Q: The target is the death domain-containing protein from Amphimedon queenslandica.

Target sequence: MASFGAISILYGRTLNIGDLDEVIALLERHNYSKASYNRLGLRLKISQNTLEKIKKDYREVDPCFTECLASWLRKADGVKKPTIGTLIAALRGIGENAVADGIDRERQ

Starting nanobody, numbered sequentially along the chain: EVQLQASGGGLVQAGGSLRLSCAASGSTGNIIHLAWYRQSPGKERELVAKSIPRVIISADSVKGRFTISNDAAKNTVDLQMNSLKPEDTAVYYCNAFYRVIVGGRLGYAYVWGQGTQVTVSS

Folding the sequences together gives this model.
């Protein structure tokens, strides 16, 4: 069964909302806990106001995490270029170095 | 594992309509998305429409003309194609993205259906 390398194809280009499920899958494969989604969102340049609205609207960690990533991929709050590179940098910035390393190694 | 069965292609005049259908079977509880892609002669395979939880994605070239619909109870995804143009001529492929557990570890896989030819005559 041939894979078109959907997760590997995320590297090296600007991402969009159509990539949401693959970005989530990439984070899940590298054991991202999702509980730190608020800190991740801030590092991805999602505003605190947007993150507070997400928390109020969705309450639970999983849907909040999903909506945080969706907002990022839709370029909310003036986000310019959502890329795997900026995701890796944001993960390192919140101390998720094992996740960032795993994603970075898969790129190579 | 997941298997896909696609149907509904054929020849149609410009301005006409076709409905493609894709049924998933097997380990369907692990499916993350069902999608339709197409490949025109001399071009790379491109996404036409994708259905994932809470999100529907369509290519700009088909927005307003093509509608993807997902029936989770039947594990089917349909592509209703209206106002067809000769440039919609392509082989259309159904696709699933799904979770796989191997040795207790989370993985992911794609599966592709057989292509179905859509030909739009002018």
């Amino acid at each position: 069964m041939a894979s078109f390398g959907a997760i590997s194809i995320l590297y090296g280009r600007t991402l969009n909302i159509g990539d949401l499920d693959e970005v989530i899958a990439l984070l899940e494969r590298h054991n991202y806990s999702k509980a730190s989604y608020n800190r991740l969102g801030l590092r991805l340049k999602i505003s605190q106001n947007t993150l507070e609205k997400i928390k109020k609207d969705y309450r639970e960690v999983d849907p909040c995490f999903t909506e945080c990533l969706a907002s990022w991929l839709r370029k909310a709050d003036g986000v310019k270029k959502p890329t795997i590179g900026t995701l890796i940098a944001a993960l390192r910035g919140i101390g998720e170095n094992a996740v960032a390393d795993g994603i970075d190694r898969e790129r190579q | 594992e997941v298997q896909l069965q696609a149907s509904g292609g054929g020849l149609v005049q410009a301005g006409g309509s076709l409905r493609l259908s894709c049924a998933a079977s097997g380990s369907t509880g692990n499916i993350i998305h069902l999608a339709w892609y197409r490949q025109s002669p001399g071009k790379e395979r491109e996404l036409v429409a994708k259905s994932i939880p809470r999100v529907i994605i369509s290519a700009d070239s088909v927005k307003g003309r093509f509608t993807i619909s997902n029936d989770a109870a039947k594990n089917t995804v349909d592509l209703q194609m209206n106002s067809l143009k000769p440039e919609d001529t392509a082989v259309y492929y159904c696709n699933a993205f799904y979770r796989v557990i191997v040795g207790g570890r989370l993985g992911y896989a794609y599966v592709w259906g057989q292509g179905t030819q859509v030909t739009v005559s002018s």

A: Every structure and outcome here is computed, and none is measured.

Q: The first trial is R105→G in the binder's CDR3. What happens?

A: Predicted binding is unchanged. Neither side chain keeps a contact with the target, though binder Y110 gains a backbone hydrogen bond to target S3. The starting design remains the parent, the best so far on which each trial builds.

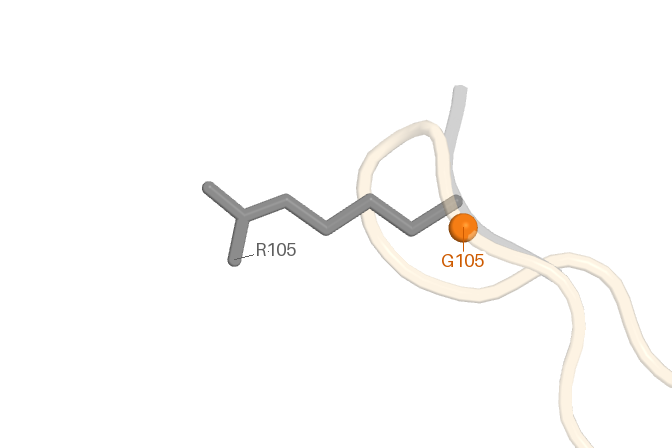
R105→G, with no target residue near enough to draw; close-ups show old side chains gray, new ones orange and target residues blue. These views use one predicted model apiece and draw its polar contacts as dashes; the text counts only contacts that most of the models share.

Q: What about I52→V in CDR2?

A: The edit is predicted to be neutral and is not kept. Isoleucine rests against target L20 and D21, while the shorter valine only grazes G18 and D21. Salt bridges from binder K50 to target D21 and binder R99 to target E28 also disappear, at no evident cost.

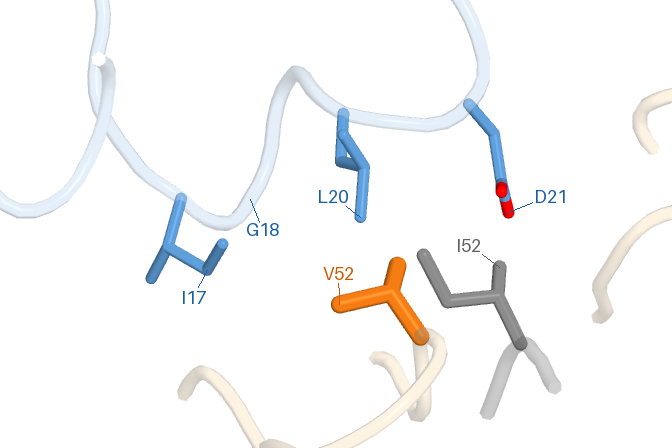
I52→V beside target I17, G18, L20 and D21.

Q: And H33→N + R54→N + F97→V, one edit in each CDR?

A: Predicted affinity is far lower, and the parent stays. In the parent, H33 hydrogen-bonds to target D21, F97 lies across target D21, E22 and A25, and R54 is peripheral. The variant has no reliable placement, so the blame cannot be divided.

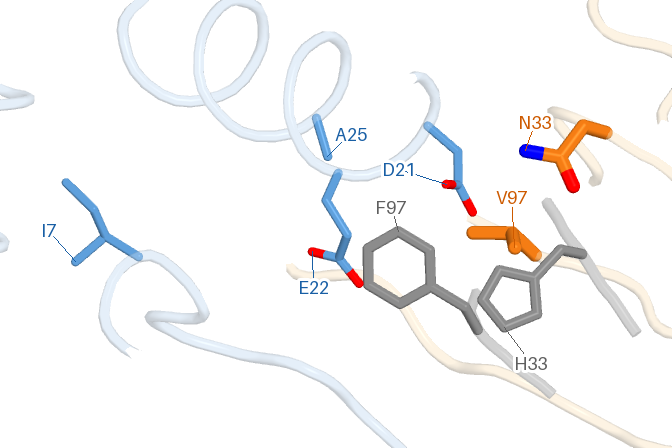
F97→V and H33→N near target I7, D21, E22 and A25.

Q: How does I57→N + R99→F + Y110→K fare?

A: It is expected to be a much weaker binder and is dropped. The edits replace I57, which touches target I17 and G18, R99, which pairs with target E28, and Y110, which hydrogen-bonds to target E22. No dependable complex emerges to show which matters most.

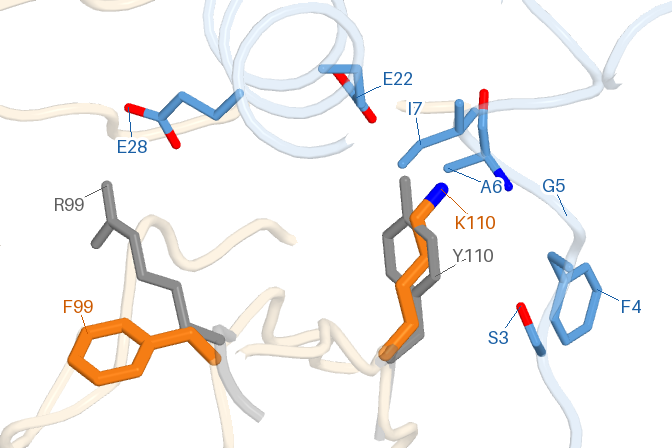
Y110→K and R99→F, laid onto the parent's pose, near target A6, E22 and E28.

Q: What does V111→Y in CDR3 do?

A: It is predicted to be tolerated, with no gain, so the parent stands. Valine has no lasting contact, whereas tyrosine touches target M1 and hydrogen-bonds to its backbone. Nearby binder residues also gain contacts with the target's N-terminus, but R99 and L106 lose target E28, perhaps offsetting this.

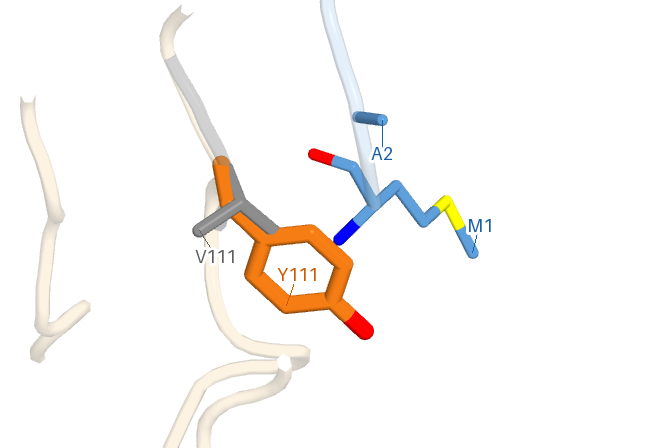
V111→Y beside target M1 and A2, with the old binder laid onto the new pose.

Q: What comes of I57→T + F97→M + L106→E?

A: Predicted binding is sharply reduced, and the set is discarded. Three hydrophobic residues that touch the target change, including L106 against target E28. Glutamate there might be repelled, but the placement is too uncertain to single out a cause.

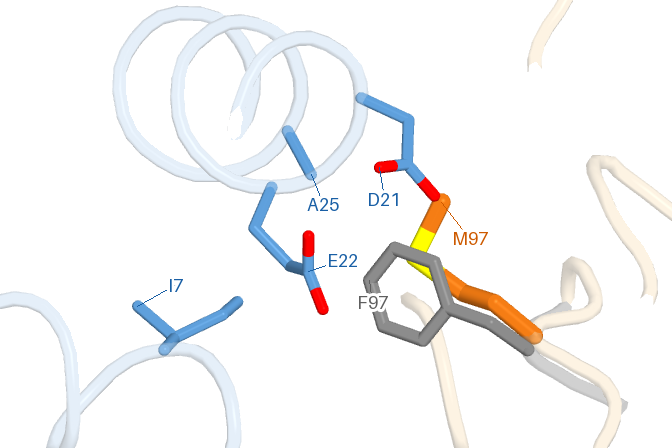
F97→M, laid onto the parent's pose, near target D21, E22 and A25.

Q: And I57→V + G107→D + Y108→F?

A: The combination is predicted to be beneficial and becomes the parent. V57 still touches target I17 and G18. D107 forms a salt bridge with target R29, where glycine made no contact. F108 gives up tyrosine's hydrogen bond to target E28 but keeps I7 and A25, adding contact with R29 and a backbone hydrogen bond to G5. Binder R99 and L106 lose target E28. Engaging R29 plausibly helps, though no edit is isolated.

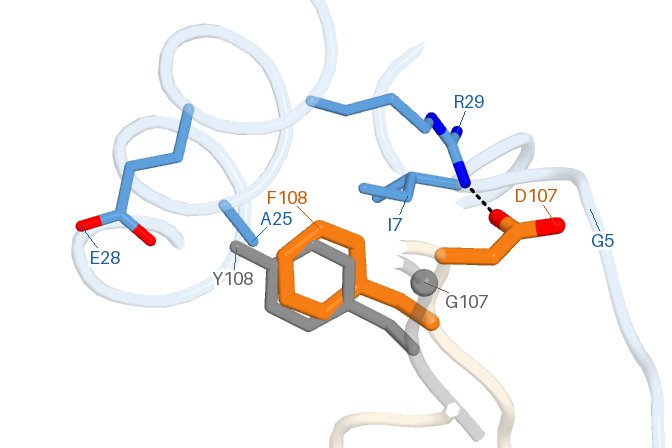
Y108→F and G107→D among target G5, I7, A25, E28 and R29.

Q: What is the result of I32→Y + H33→K + L106→H?

A: Predicted affinity is lower, and the parent is retained. The binder docks differently: Y32 meets target I17 and R74 instead of D21, K33 forms salt bridges with target D21 and E22, and position 106 brushes target Y58 instead of R29. Matching charges evidently does not guarantee a better fit.

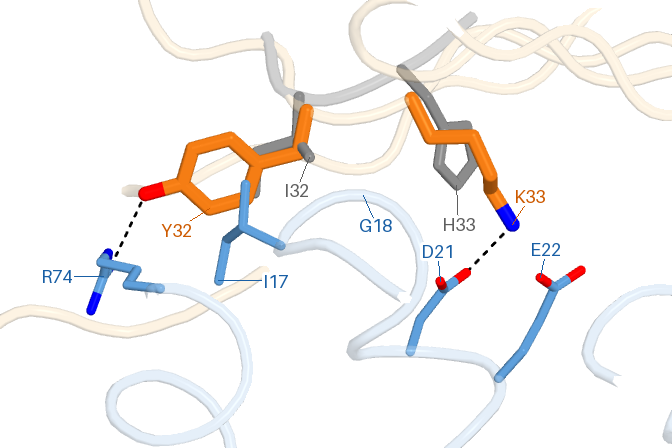
H33→K and I32→Y near target I17, D21, E22 and R74, with the old binder laid onto the new pose.

Q: What does I52→V do in the current parent?

A: This time predicted binding is improved, and the edit is carried forward. Valine keeps target D21 but loses L20, and binder K50 loses its salt bridge to D21. These contacts do not explain the gain. The edit was neutral earlier, so its effect may depend on the surrounding sequence.

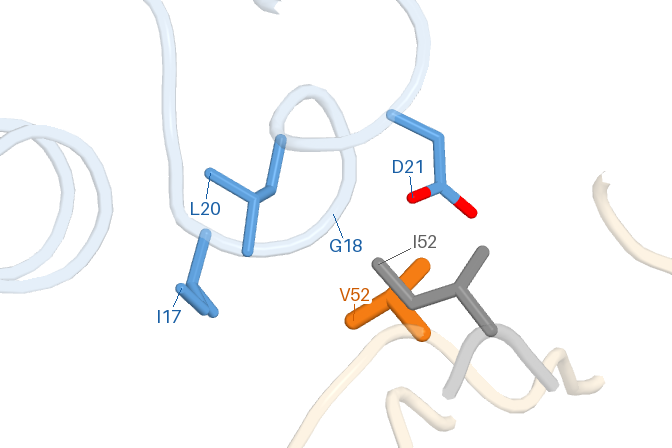
I52→V next to target I17, G18, L20 and D21.

Q: How about Y110→R in CDR3?

A: That is predicted to be highly damaging and is not adopted. Tyrosine lies against target A6, I9 and E22 and hydrogen-bonds to E22. Arginine still reaches all three and forms a salt bridge with E22, but the binder shifts, with F97 losing target D21 and F108 losing target I7. The ring may set a fit that a flexible side chain cannot.

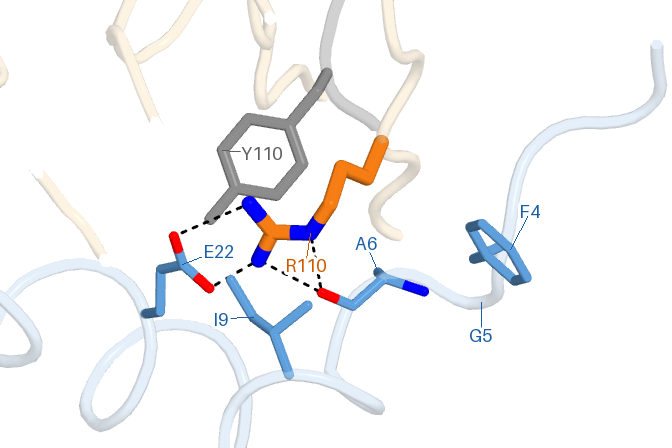
Y110→R beside target A6, I9 and E22.

Q: And H33→K + V55→G + D107→Q?

A: Predicted affinity falls steeply, leaving the parent in place. The edits alter the hydrogen-bond partner of target D21, remove the side chain touching target I17 and neutralize the partner of target R29. With no trustworthy model of the complex, any could be responsible.

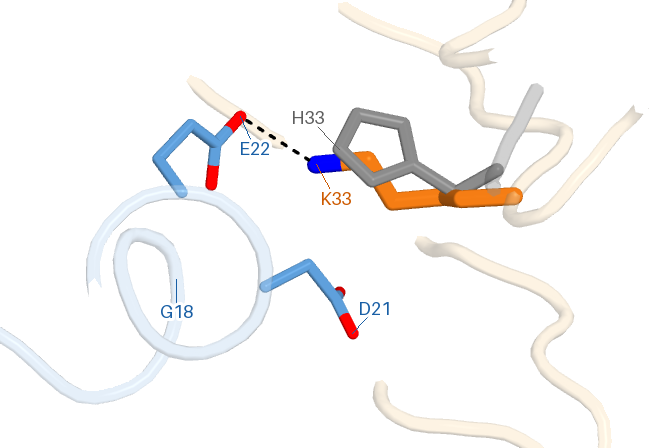
H33→K near target G18, D21 and E22.

Q: What does Y110→L give?

A: A much weaker binder is expected, so tyrosine stays. Leucine is hydrophobic but lacks both the ring and the hydroxyl that reaches target E22, and the variant finds no convincing docking. Taken with arginine, this suggests the site needs tyrosine's shape and polar tip together.

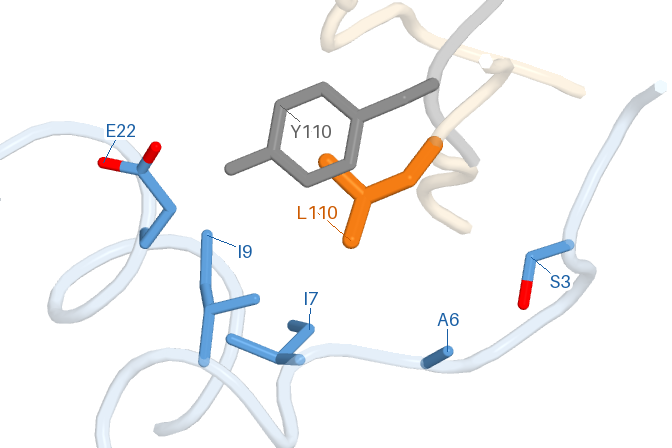
Y110→L near target S3, A6, I9 and E22.

Q: What about K50→Q + A109→Y + Y110→I?

A: The set is predicted to be strongly deleterious and is rejected. It removes the charge of K50, which pairs with target E22, enlarges A109 against target F4 and replaces Y110. The binding geometry is unresolved, but the single edits at 110 suggest that losing tyrosine could suffice.

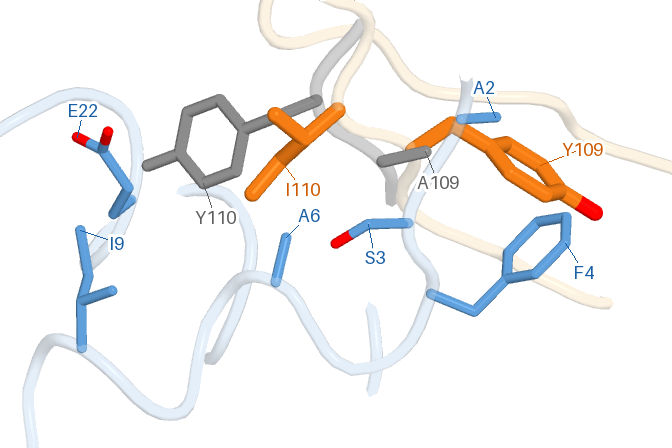
Y110→I and A109→Y, laid onto the parent's pose, near target F4, A6, I9 and E22.

Q: How does F97→L in CDR3 do?

A: Predicted binding is greatly reduced, so F97 stays. Leucine still touches target D21 and E22 but loses A25. The broad ring probably covers this stretch of helix better, which also fits the poor results of the combinations carrying valine or methionine here.

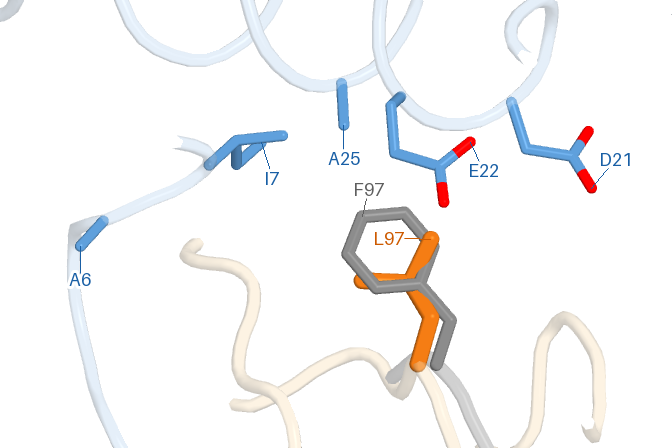
F97→L against target D21, E22 and A25.

Q: And R99→E in CDR3?

A: The edit is predicted to be deleterious and is left out. Neither residue holds a steady contact in this comparison, so direct contacts give no explanation. Target E28 is nearby, however, and replacing a positive charge with a negative one may be unfavorable there.

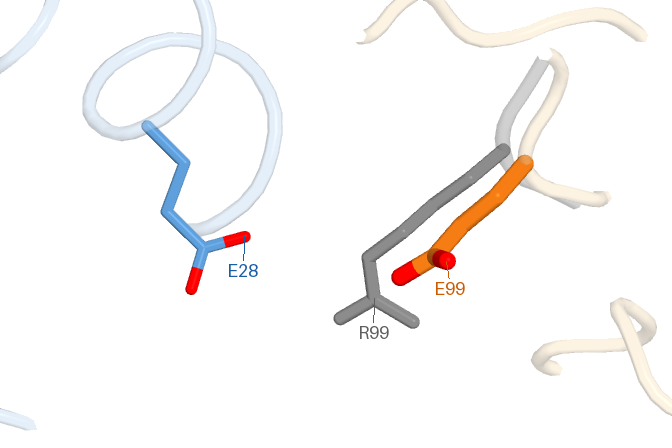
R99→E near target E28.

Q: What happens with H33→S in CDR1?

A: Predicted affinity is much higher, and this becomes the parent. Like histidine, serine touches and hydrogen-bonds to target D21. Binder K50 switches its salt bridge from target E22 to D21, and V52 regains target L20, while binder R54 loses target E67 and V57 loses target G18. The small side chain may let its neighbors settle around D21 while preserving the hydrogen bond.

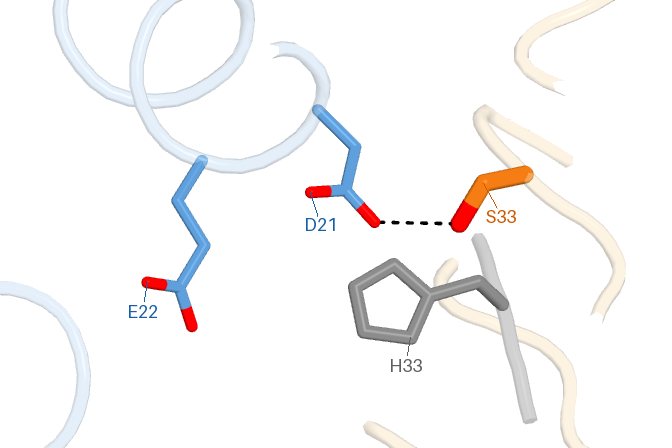
H33→S beside target D21 and E22.

Q: And R99→A?

A: The variant is expected to be a weaker binder, so R99 stays. In this parent, arginine forms a salt bridge with target E28, despite lying near the positive target K34. Alanine makes no lasting contact, and binder R54 loses target Y58. As with glutamate, losing positive charge near E28 is a plausible cause.

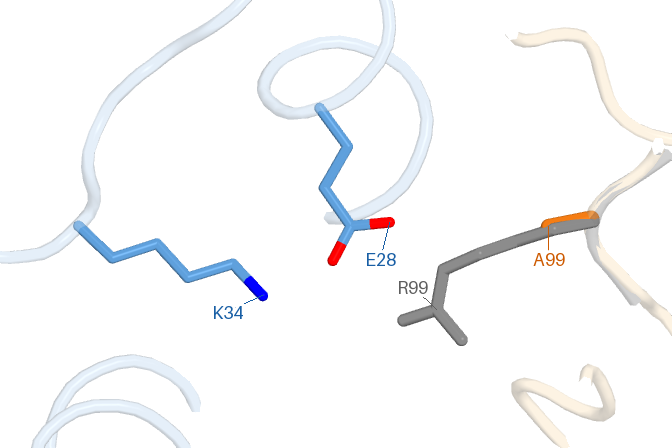
R99→A near target E28 and K34.

Q: Which design is best overall?

A: The one carrying H33→S + I52→V + I57→V + G107→D + Y108→F. Its interface is confidently modelled, and its predicted affinity is far above that of the start.

Its sequence: EVQLQASGGGLVQAGGSLRLSCAASGSTGNIISLAWYRQSPGKERELVAKSVPRVIVSADSVKGRFTISNDAAKNTVDLQMNSLKPEDTAVYYCNAFYRVIVGGRLDFAYVWGQGTQVTVSS

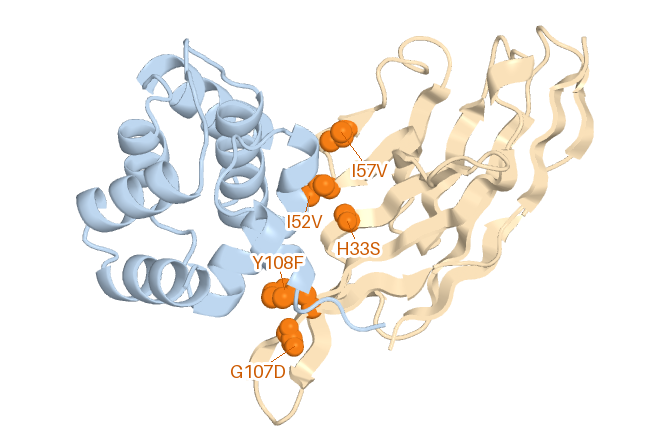
The final complex, with the target pale blue, the binder pale orange and side chains that differ from the start as orange spheres.

Q: What does this target want from a binder?

A: The predictions center on the target helix bearing D21, E22, A25, E28 and R29. On the binder, they favor a small hydrogen-bonding serine at 33 for target D21, with K50 supplying a nearby positive charge. They favor phenylalanine at 97 across target D21, E22 and A25, tyrosine at 110 for target E22, and arginine at 99 near target E28.

Valines at 52 and 57 suit the patch around target L20 and I17, and D107 with F108 suits target R29, although the evidence for 57, 107 and 108 comes only from their joint edit. Positions 105 and 111 appear permissive.

The predictions disfavor replacing the rings at 97 or 110 with non-aromatic side chains, or removing the charge at 99. Lysine at 33 appears only in combinations that fare poorly, and an added salt bridge is no reason to accept an edit that disturbs the fit.